# Designing a nanobody against an M67 family metallopeptidase, one mutant at a time

The target is an M67 family metallopeptidase from an Acidobacteriota bacterium.

Target sequence: MGKVITIPNEINQDLIRQAEMESPKECCGLLGGNDGLVSSRYPLLNRAAIPETSYFAAPDELFRAIKLMRERGEELIAIYHSHPKTDPYPSRKDLDMAFYAQAVYLIISLKNDASARAFTIVSPKVSEVEIKII

Starting nanobody, with both chains numbered sequentially as shown: QVQLVESGGGLVQPGGSLRLSCAASGSLFKLYSFGWYRQAPGEQRESVASMTHSGTTNYADSVKGRFTISRDNAKNTVALQMNSLKPEDTAVYYCHARLTLLGGTLDYWGQGTQVTVSS

Co-folded model of the target and the binder:
Amino acid sequence: MGKVITIPNEINQDLIRQAEMESPKECCGLLGGNDGLVSSRYPLLNRAAIPETSYFAAPDELFRAIKLMRERGEELIAIYHSHPKTDPYPSRKDLDMAFYAQAVYLIISLKNDASARAFTIVSPKVSEVEIKII
Amino acid sequence: QVQLVESGGGLVQPGGSLRLSCAASGSLFKLYSFGWYRQAPGEQRESVASMTHSGTTNYADSVKGRFTISRDNAKNTVALQMNSLKPEDTAVYYCHARLTLLGGTLDYWGQGTQVTVSS
């Protein structure tokens, strides 16, 4: 039985907008909420040396996002980034960086039409998570 | 932000046992790696035991077989069971938490609890 995350339509549109605005660089951030329901998006600047194919969030920005998530009583629902030119599926690099078996990894792709897929990753196994937009 | 509060320190005779506890407040407890460090007067702080978010443990050679790190996700606590204590285990013991997300790393430290092993 697969895990499901539920994303409000306005947050889904904000994710796509962020990915589009930062293309050809990858965007990244966190989704917070409770019980699989996303209530907040925490966009983070991608400070990677090669941002077109990798991502890195600075510790101070990460600290602020986590602080706000705690203040709102939210848990981490998903860790997201974008693929401006490739499918919404984890790259080998993404697999190497997926430390958390219980975390949901959301990937927004701008290849063709904007689309998103979500996964849990217990390397090397990738399992899809259903996204429900409401 | 994680706040870490240690307890369970005290005075104990050689060969005795103590159980240290670290209460971790805040969200995301399940994602943190935790560790216990200690510092004796005039010494550098050293790692004693650690546990990744997935449960993999590591111990300093000087405490292997005597100390056990554990975590309770329901109570948001991390513990260090210390058996067969020796005078050289005397130190301030610190709880440590680490979170890594999107390549960024955050480290948090408790205030410490004194453990004294003396006859």
């Amino acid at each position: 039985m697969g895990k499901v995350i539920t994303i409000p339509n306005e947050i889904n549109q904000d994710l796509i907008r962020q990915a589009e605005m930062e293309s050809p660089k990858e965007c990244c951030g966190l989704l917070g909420g409770n019980d699989g329901l996303v209530s907040s998006r925490y966009p983070l600047l991608n400070r990677a040396a090669i941002p077109e194919t990798s991502y890195f969030a600075a510790p101070d920005e990460l600290f602020r996002a986590i602080k706000l998530m705690r203040e709102r009583g939210e848990e981490l629902i998903a860790i997201y980034h974008s693929h401006p030119k490739t499918d919404p599926y984890p790259s080998r690099k993404d697999l190497d960086m997926a430390f958390y078996a219980q975390a949901v990894y959301l990937i927004i792709s701008l290849k063709n039409d904007a689309s998103a897929r979500a996964f849990t990753i217990v390397s090397p196994k990738v399992s899809e998570v259903e996204i429900k937009i409401i | 932000q994680v706040q870490l509060v240690e307890s369970g320190g005290g005075l104990v005779q050689p060969g005795g046992s103590l159980r240290l506890s670290c209460a971790a407040s805040g969200s995301l407890f399940k994602l943190y790696s935790f560790g216990w460090y200690r510092q004796a007067p005039g010494e550098q702080r050293e790692s004693v035991a650690s546990m990744t978010h997935s449960g993999t443990t590591n111990y300093a050679d000087s405490v292997k077989g005597r100390f056990t790190i554990s975590r309770d996700n329901a109570k948001n606590t991390v513990a260090l069971q210390m058996n067969s204590l020796k005078p050289e285990d005397t130190a301030v013991y610190y709880c440590h938490a680490r979170l890594t997300l999107l390549g960024g790393t955050l480290d948090y430290w408790g205030q410490g609890t004194q453990v004294t092993v003396s006859s």

Every structure and binding outcome described here was computed from models of the complex, and none has been measured.

## 1. G26S + L28I + G103D

This mutant was predicted to bind much worse than the starting design, which therefore stayed the working design. In CDR1, L28 had packed against target I66, E75 and L76, while neighboring G26 only grazed target R70. In CDR3, G103 lay at the edge of target F56 and M97. With the three substitutions together, the model no longer placed the nanobody reliably. One plausible contributor is D103, which would bring a negative charge close to two hydrophobic target residues.

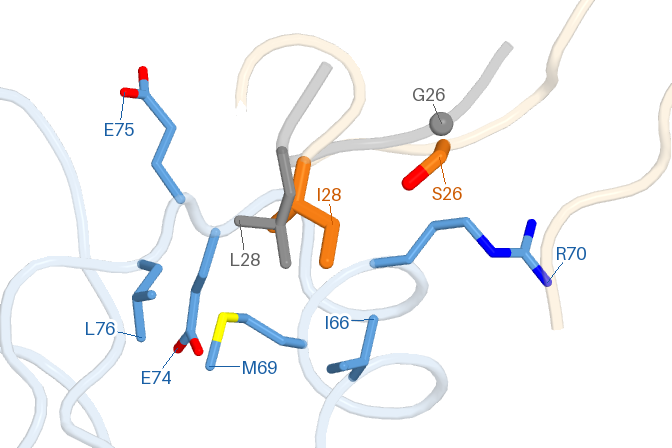
Close-up of L28I and G26S, with the old side chains in gray, the new ones in orange and target residues including I66, R70, E75 and L76 in blue. Dashes in these pictures mark polar contacts in a single prediction; a bond that most other predictions lack is treated as absent in the text.

## 2. G26L + L101G + L102I

The computed binding was worse again, and the working design did not change. Two neighboring CDR3 leucines were altered here. L101 had packed on target L30, L62, I79 and Y100. L102 had packed on target C28, G29, L30, Y55, A57 and I79, and its backbone had hydrogen-bonded to the backbone of target A57. None of these contacts could be traced in the mutant, because its predicted pose was unreliable. L101G removed a whole hydrophobic side chain from a largely hydrophobic site, which may have cost the most, though the three substitutions were not separated.

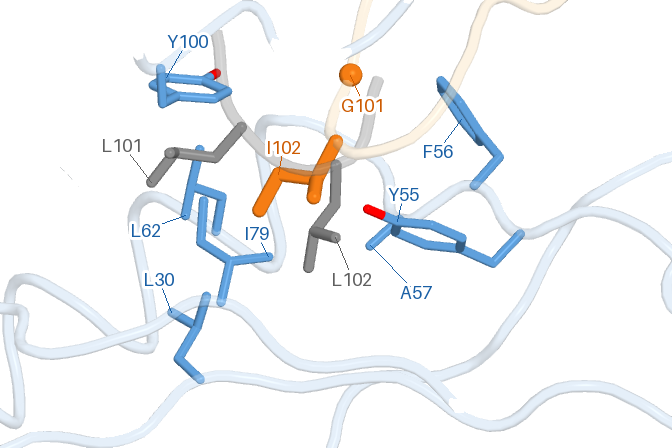
Close-up of L102I and L101G beside target residues including L30, Y55, A57, L62, I79 and Y100.

## 3. S27P + L31F + L101F

Predicted binding fell sharply, so the starting design was kept. S27, in CDR1, had made only slight contact with target R70, E74 and E75. L31, also in CDR1, had packed on target L76 and Y100, and L101 had filled its place among L30, L62, I79 and Y100. The mutant had no trustworthy pose. Both phenylalanines preserve hydrophobic character, so polarity is not an obvious culprit; the larger ring at position 101 may simply have been a poor fit where leucine had sat.

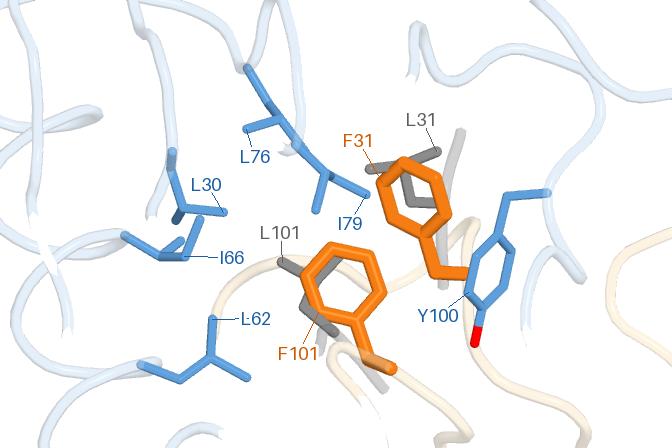
Close-up of L101F and L31F, with target residues including L30, L62, L76, I79 and Y100.

## 4. G26W + L31K + H53R

This mutant, too, was expected to bind much worse, and it was not carried forward. H53, the CDR2 contact, had used its side chain to hydrogen-bond to the backbone of target F99 while packing on target Y100. L31 had covered target L76 and Y100. The model could not dock the mutant with any certainty. L31K exchanged a hydrophobic side chain for a charged one beside L76, a plausible penalty, but the bulky W26 and the new R53 arrived at the same time.

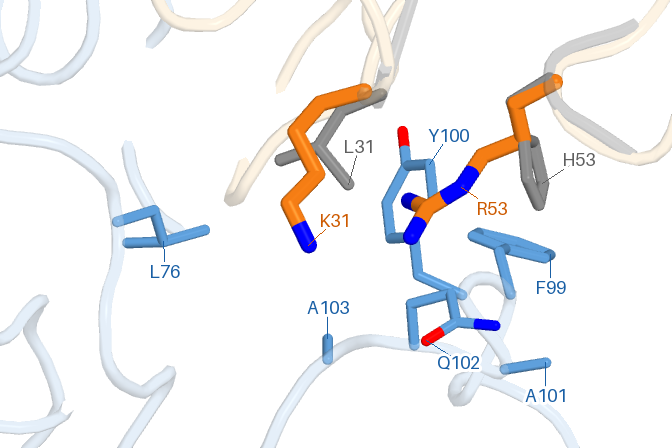
Close-up of L31K and H53R laid onto the earlier design's pose, near target L76, F99, Y100 and Q102.

## 5. L101E + L106E

Here the prediction was again for much weaker binding, leaving the working design as it was. Both substitutions fell in CDR3. L101 had packed on target L30, L62, I79 and Y100, and L106 on target P59, L62 and F63. With glutamate at both positions, no dependable interface was modelled. The likely reason is charge: each glutamate would place a negative group against mainly hydrophobic target residues, with no compensating positive partner among the contacts listed.

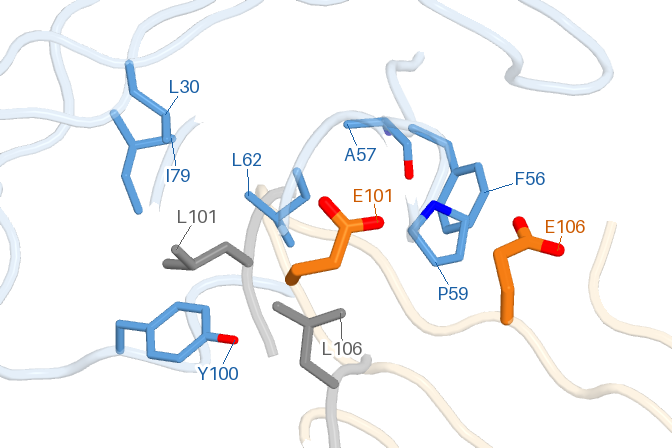
Close-up of L101E and L106E, with target residues including L30, P59, L62, I79 and Y100.

## 6. L31F + T100V

The computed result was a large loss of binding, and the mutant was set aside. L31 had packed on target L76 and Y100. In CDR3, T100 had packed on target F99, and its backbone had hydrogen-bonded to target Y100. The altered complex could not be placed reliably. The old contacts do not explain so large a drop: both new side chains are nonpolar, and the hydrogen bond at position 100 came from the backbone, not from the threonine side chain.

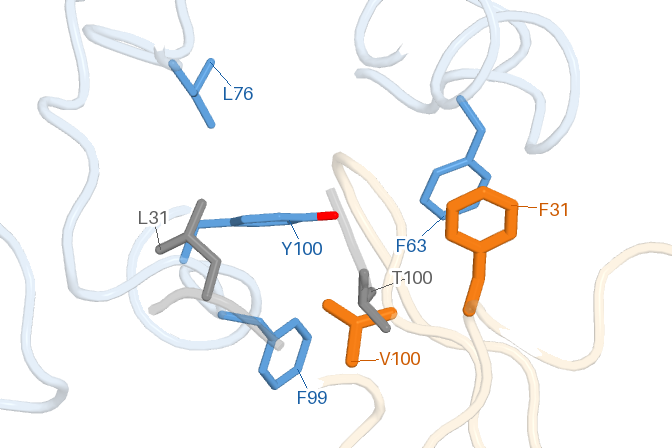
Close-up of T100V and L31F, drawn with target F63, L76, F99 and Y100.

## 7. L102M + G103S + G104N

The model put this mutant's binding below that of the starting design, which remained in place. L102 had been the most heavily engaged CDR3 residue, packing across target C28, G29, L30, Y55, A57 and I79. The two glycines after it had made only light contact, G103 with target F56 and M97, and G104 with target F56, A57 and L62. Confidence in the pose was lost. Methionine is hydrophobic but longer and more flexible than leucine, so it may have fitted the L102 site less well; the added polar side chains could also have contributed.

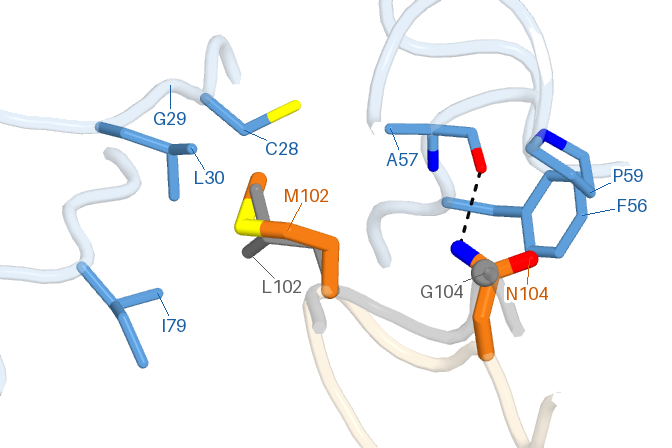
Close-up of L102M and G104N, with target residues including C28, L30, F56, A57 and I79.

## 8. G103T + L106I + Y108I

Much poorer binding was predicted, and nothing was carried forward. L106 had packed on target P59, L62 and F63, with Y108 just touching F63 from farther along CDR3. The mutant gave no credible pose in which to follow those contacts. Y108I removed an aromatic ring next to target F63, which may have mattered, while L106I changed only the shape of a hydrophobic side chain. The effects of the three substitutions cannot be told apart.

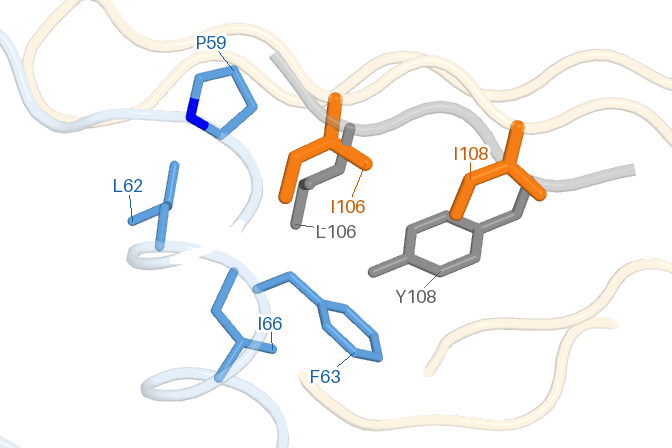
Close-up of L106I and Y108I near target P59, L62, F63 and I66.

## 9. L31V + G104R + Y108R

This mutant was also predicted to bind far less well than the working design, so the starting design continued. Valine at position 31 is smaller than the leucine that had packed on target L76 and Y100. The arginines replaced G104, which had lightly touched target F56, A57 and L62, and Y108, which had lightly touched F63. No reliable arrangement was found. Two positive charges beside mostly hydrophobic target residues offer a reasonable, though untested, explanation.

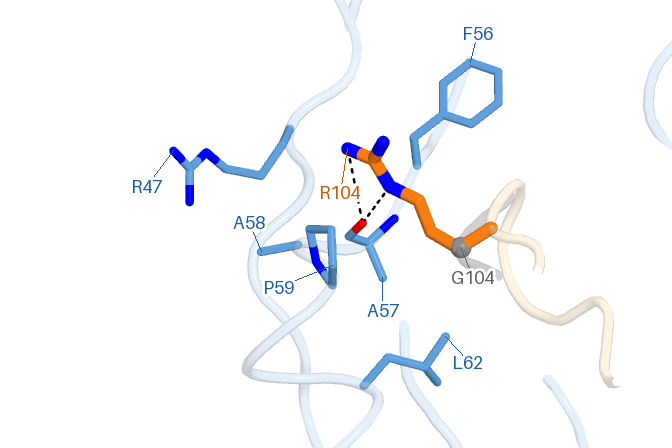
Close-up of G104R, with target residues including R47, F56, A57, P59 and L62.

## 10. L31Y

This single substitution was predicted to bind better, and the mutant became the working design. In CDR1, L31 had packed on target L76 and Y100. Y31 kept both contacts and extended them to target Q102 and A103. Elsewhere, the binder's S27 now packed on target E75, and its Y108 packed more firmly on target F63. A larger aromatic side chain that also carries a polar hydroxyl probably suits this mixed patch of hydrophobic and polar residues.

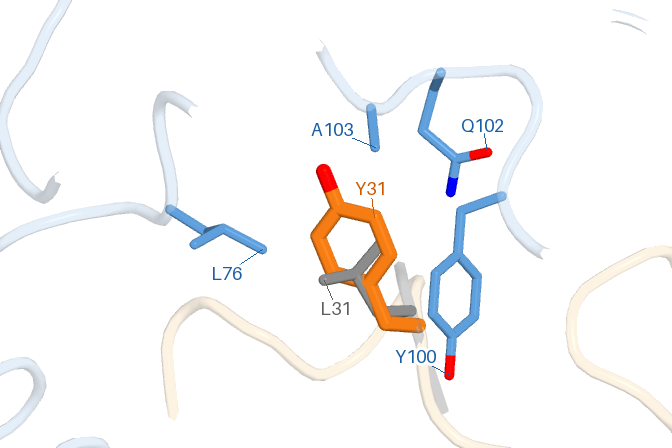
Close-up of L31Y with target L76, Y100, Q102 and A103.

## 11. L28F + H53Y + Y108W

Added to Y31, these three substitutions were together predicted to improve binding again, and all were carried forward. F28 kept the packing on target I66 and L76 and added M69. Y53 retained the side-chain hydrogen bond to the backbone of target F99 and now packed on F99 as well as Y100. W108 still packed on target F63. One contact was lost, between the binder's L102 and target L30. More aromatic surface against hydrophobic target residues may account for the gain, but the share due to each substitution is unknown.

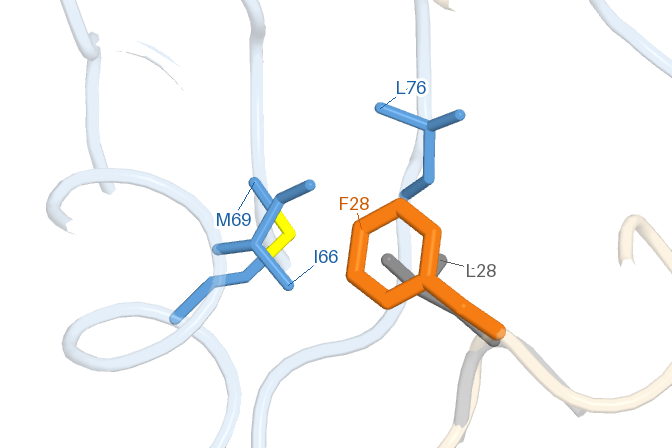
Close-up of L28F with target I66, M69 and L76.

## 12. T100M

Tested alone in the new working design, this substitution was predicted to weaken binding greatly, and it was not kept. T100 had packed on target F99 while its backbone hydrogen-bonded to target Y100. With M100, the modelled pose became unreliable. The contacts do not explain why: methionine could in principle still pack on F99, and the hydrogen bond did not depend on the threonine side chain.

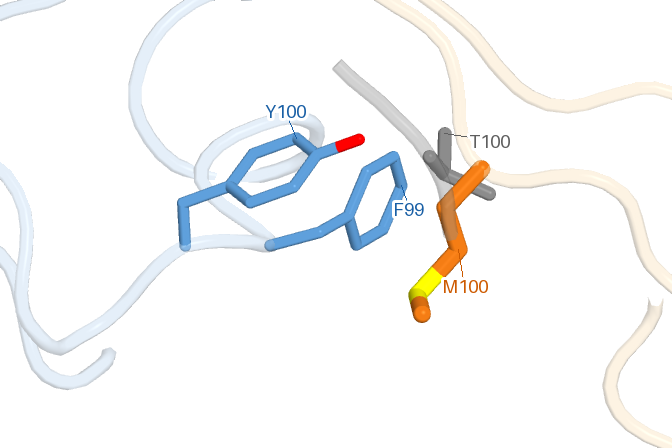
Close-up of T100M beside target F99 and Y100.

## 13. G26I + S27K + F28M

Binding was predicted to be worse, though this time the interface remained well defined; the working design stayed put. I26 still only brushed target R70. K27 kept its packing on target E75, but its side-chain hydrogen bond moved from the backbone of target E74 to that of G73. M28 held on to target I66 and L76 and lost M69. The binder's L99 gained packing on target I66, while the backbone hydrogen bond from its K30 to target Q102 disappeared. Losing the aromatic ring at position 28 may have contributed.

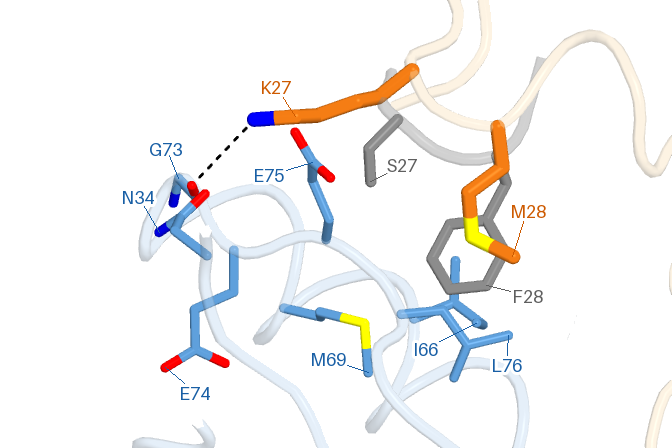
Close-up of S27K and F28M, with target residues including I66, M69, G73, E74, E75 and L76.

## 14. S27T + Y31N + L102P

A large loss was predicted, and the mutant was dropped. S27 had hydrogen-bonded through its side chain to the backbone of target E74, Y31 had packed on target L76, Y100 and Q102, and L102 had combined broad packing with backbone pairing to target A57. None of this could be located confidently afterward. Proline restricts the backbone, so L102P may have disturbed that pairing, while Y31N also removed an aromatic side chain.

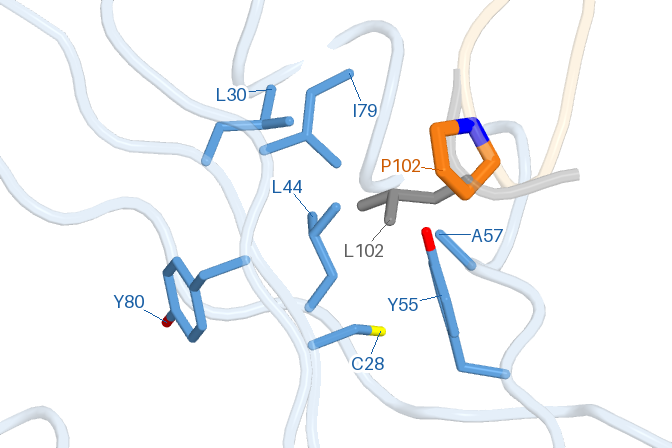
Close-up of L102P, with target residues including C28, L30, Y55, A57 and I79.

## 15. G104S

On its own, this substitution left predicted binding essentially unchanged, and it was not carried forward. G104 had only skimmed target F56, A57 and L62. The S104 side chain hydrogen-bonded to the backbone of target A57, and the residue packed on target P59. Nearby, the binder's L102 regained target L30 but lost C28. The small polar side chain was evidently tolerated in the model, yet its new contacts brought no clear overall benefit.

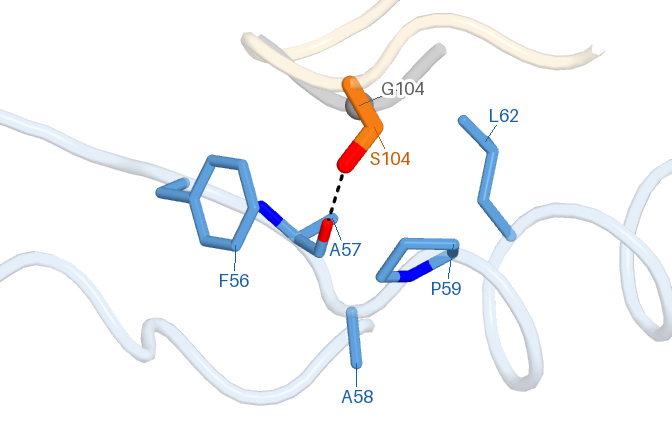
Close-up of G104S with target residues including F56, A57, P59 and L62.

## 16. T100M + G104S

Together, these two substitutions were predicted to bind better than the working design, and both were adopted. M100 packed on target F99 and kept the backbone hydrogen bond to Y100. S104 again hydrogen-bonded to the backbone of A57 and packed on P59. The binder's S27 gained target M69, Y31 gained A103 and L99 gained Y100. In exchange, Y53 lost its hydrogen bond to F99, L101 lost Y100 and L102 lost C28. Neither substitution had helped alone, so the benefit belongs to the pair; the contacts do not show why M100 was accepted here.

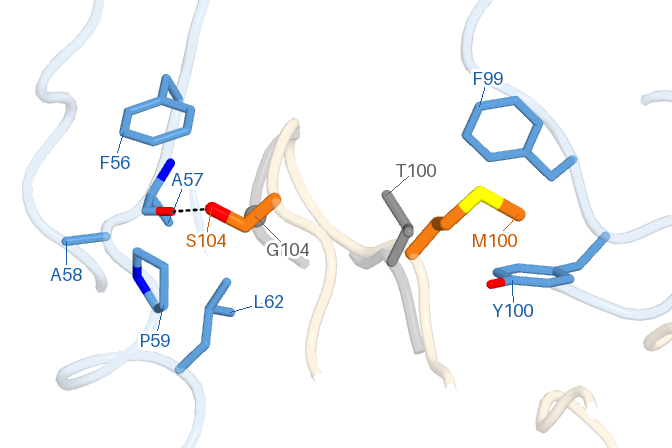
Close-up of G104S and T100M, with target residues including A57, P59, F99 and Y100.

## 17. S27F + L101F + L106W

The forecast was much worse binding, so the working design was retained. S27 had packed on target M69 and E75 and hydrogen-bonded to the backbone of E74. L101 had packed on target L30, L62 and I79, and L106 on P59, L62 and F63. The mutant lacked a convincing pose. All three new side chains are larger and aromatic, and crowding is a plausible cause, although no single substitution can be blamed.

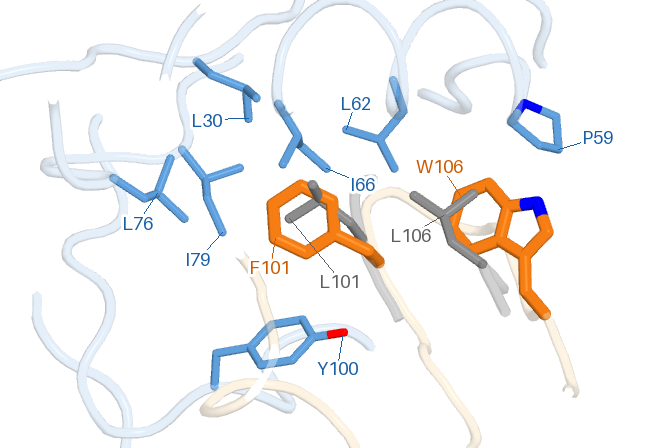
Close-up of L101F and L106W, with target residues including L30, P59, L62, I79 and Y100.

## 18. D107T

Predicted binding was about the same, and the substitution was not adopted. D107, in CDR3, had made only marginal contact with target F63, and T107 did likewise. Exchanging a charged side chain for a neutral polar one probably mattered little because the residue contributes so little to the interface.

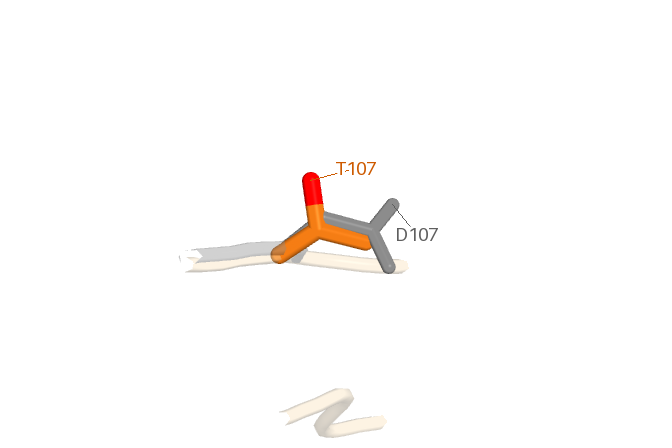
Close-up of D107T, where no target residue is close enough to be drawn.

## The best design and what this target wants

The best design overall was the T100M + G104S mutant, which also carried L28F, L31Y, H53Y and Y108W. It was predicted to bind much better than the starting nanobody.

Best design sequence: QVQLVESGGGLVQPGGSLRLSCAASGSFFKYYSFGWYRQAPGEQRESVASMTYSGTTNYADSVKGRFTISRDNAKNTVALQMNSLKPEDTAVYYCHARLMLLGSTLDWWGQGTQVTVSS

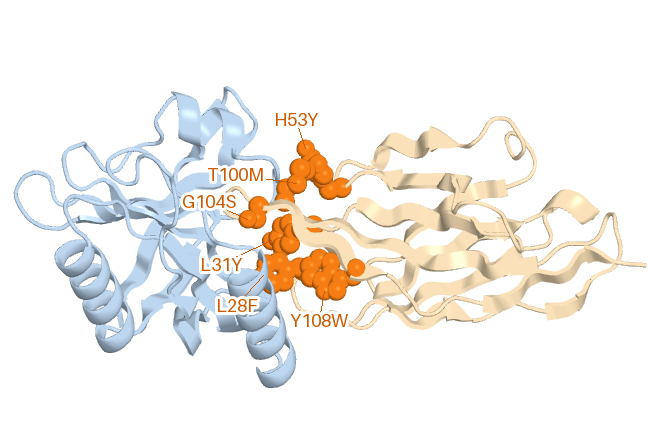
The whole final complex, with the target in pale blue, the binder in pale orange and the side chains that differ from the start as orange spheres.

The predictions favor a hydrophobic CDR3 core flanked by aromatic residues. L101, L102 and L106 cover target residues including L30, A57, P59, L62, F63 and I79. Leucine is the safest choice at all three: every mutant that replaced one was predicted to do worse, although other substitutions were always present. Charge, lost side-chain volume and extra bulk all appeared among those failures.

Around that core, Y31 has the clearest support, since L31Y helped alone by reaching target L76, Y100, Q102 and A103. F28 against I66, M69 and L76, Y53 against F99 and Y100, and W108 against F63 and I66 are also favored, but they were introduced together. S27 is best left alone, as its side chain hydrogen-bonds to the backbone of E74 and none of the mutants that changed it did better.

Position 104 accepts a small serine, which can hydrogen-bond to the backbone of A57; mutants with asparagine or arginine there fared worse, in combination with other changes. M100 is favored only alongside S104. G26 and G103 are prudently kept as glycine, though neither was tested alone, and position 107 appears to have little influence.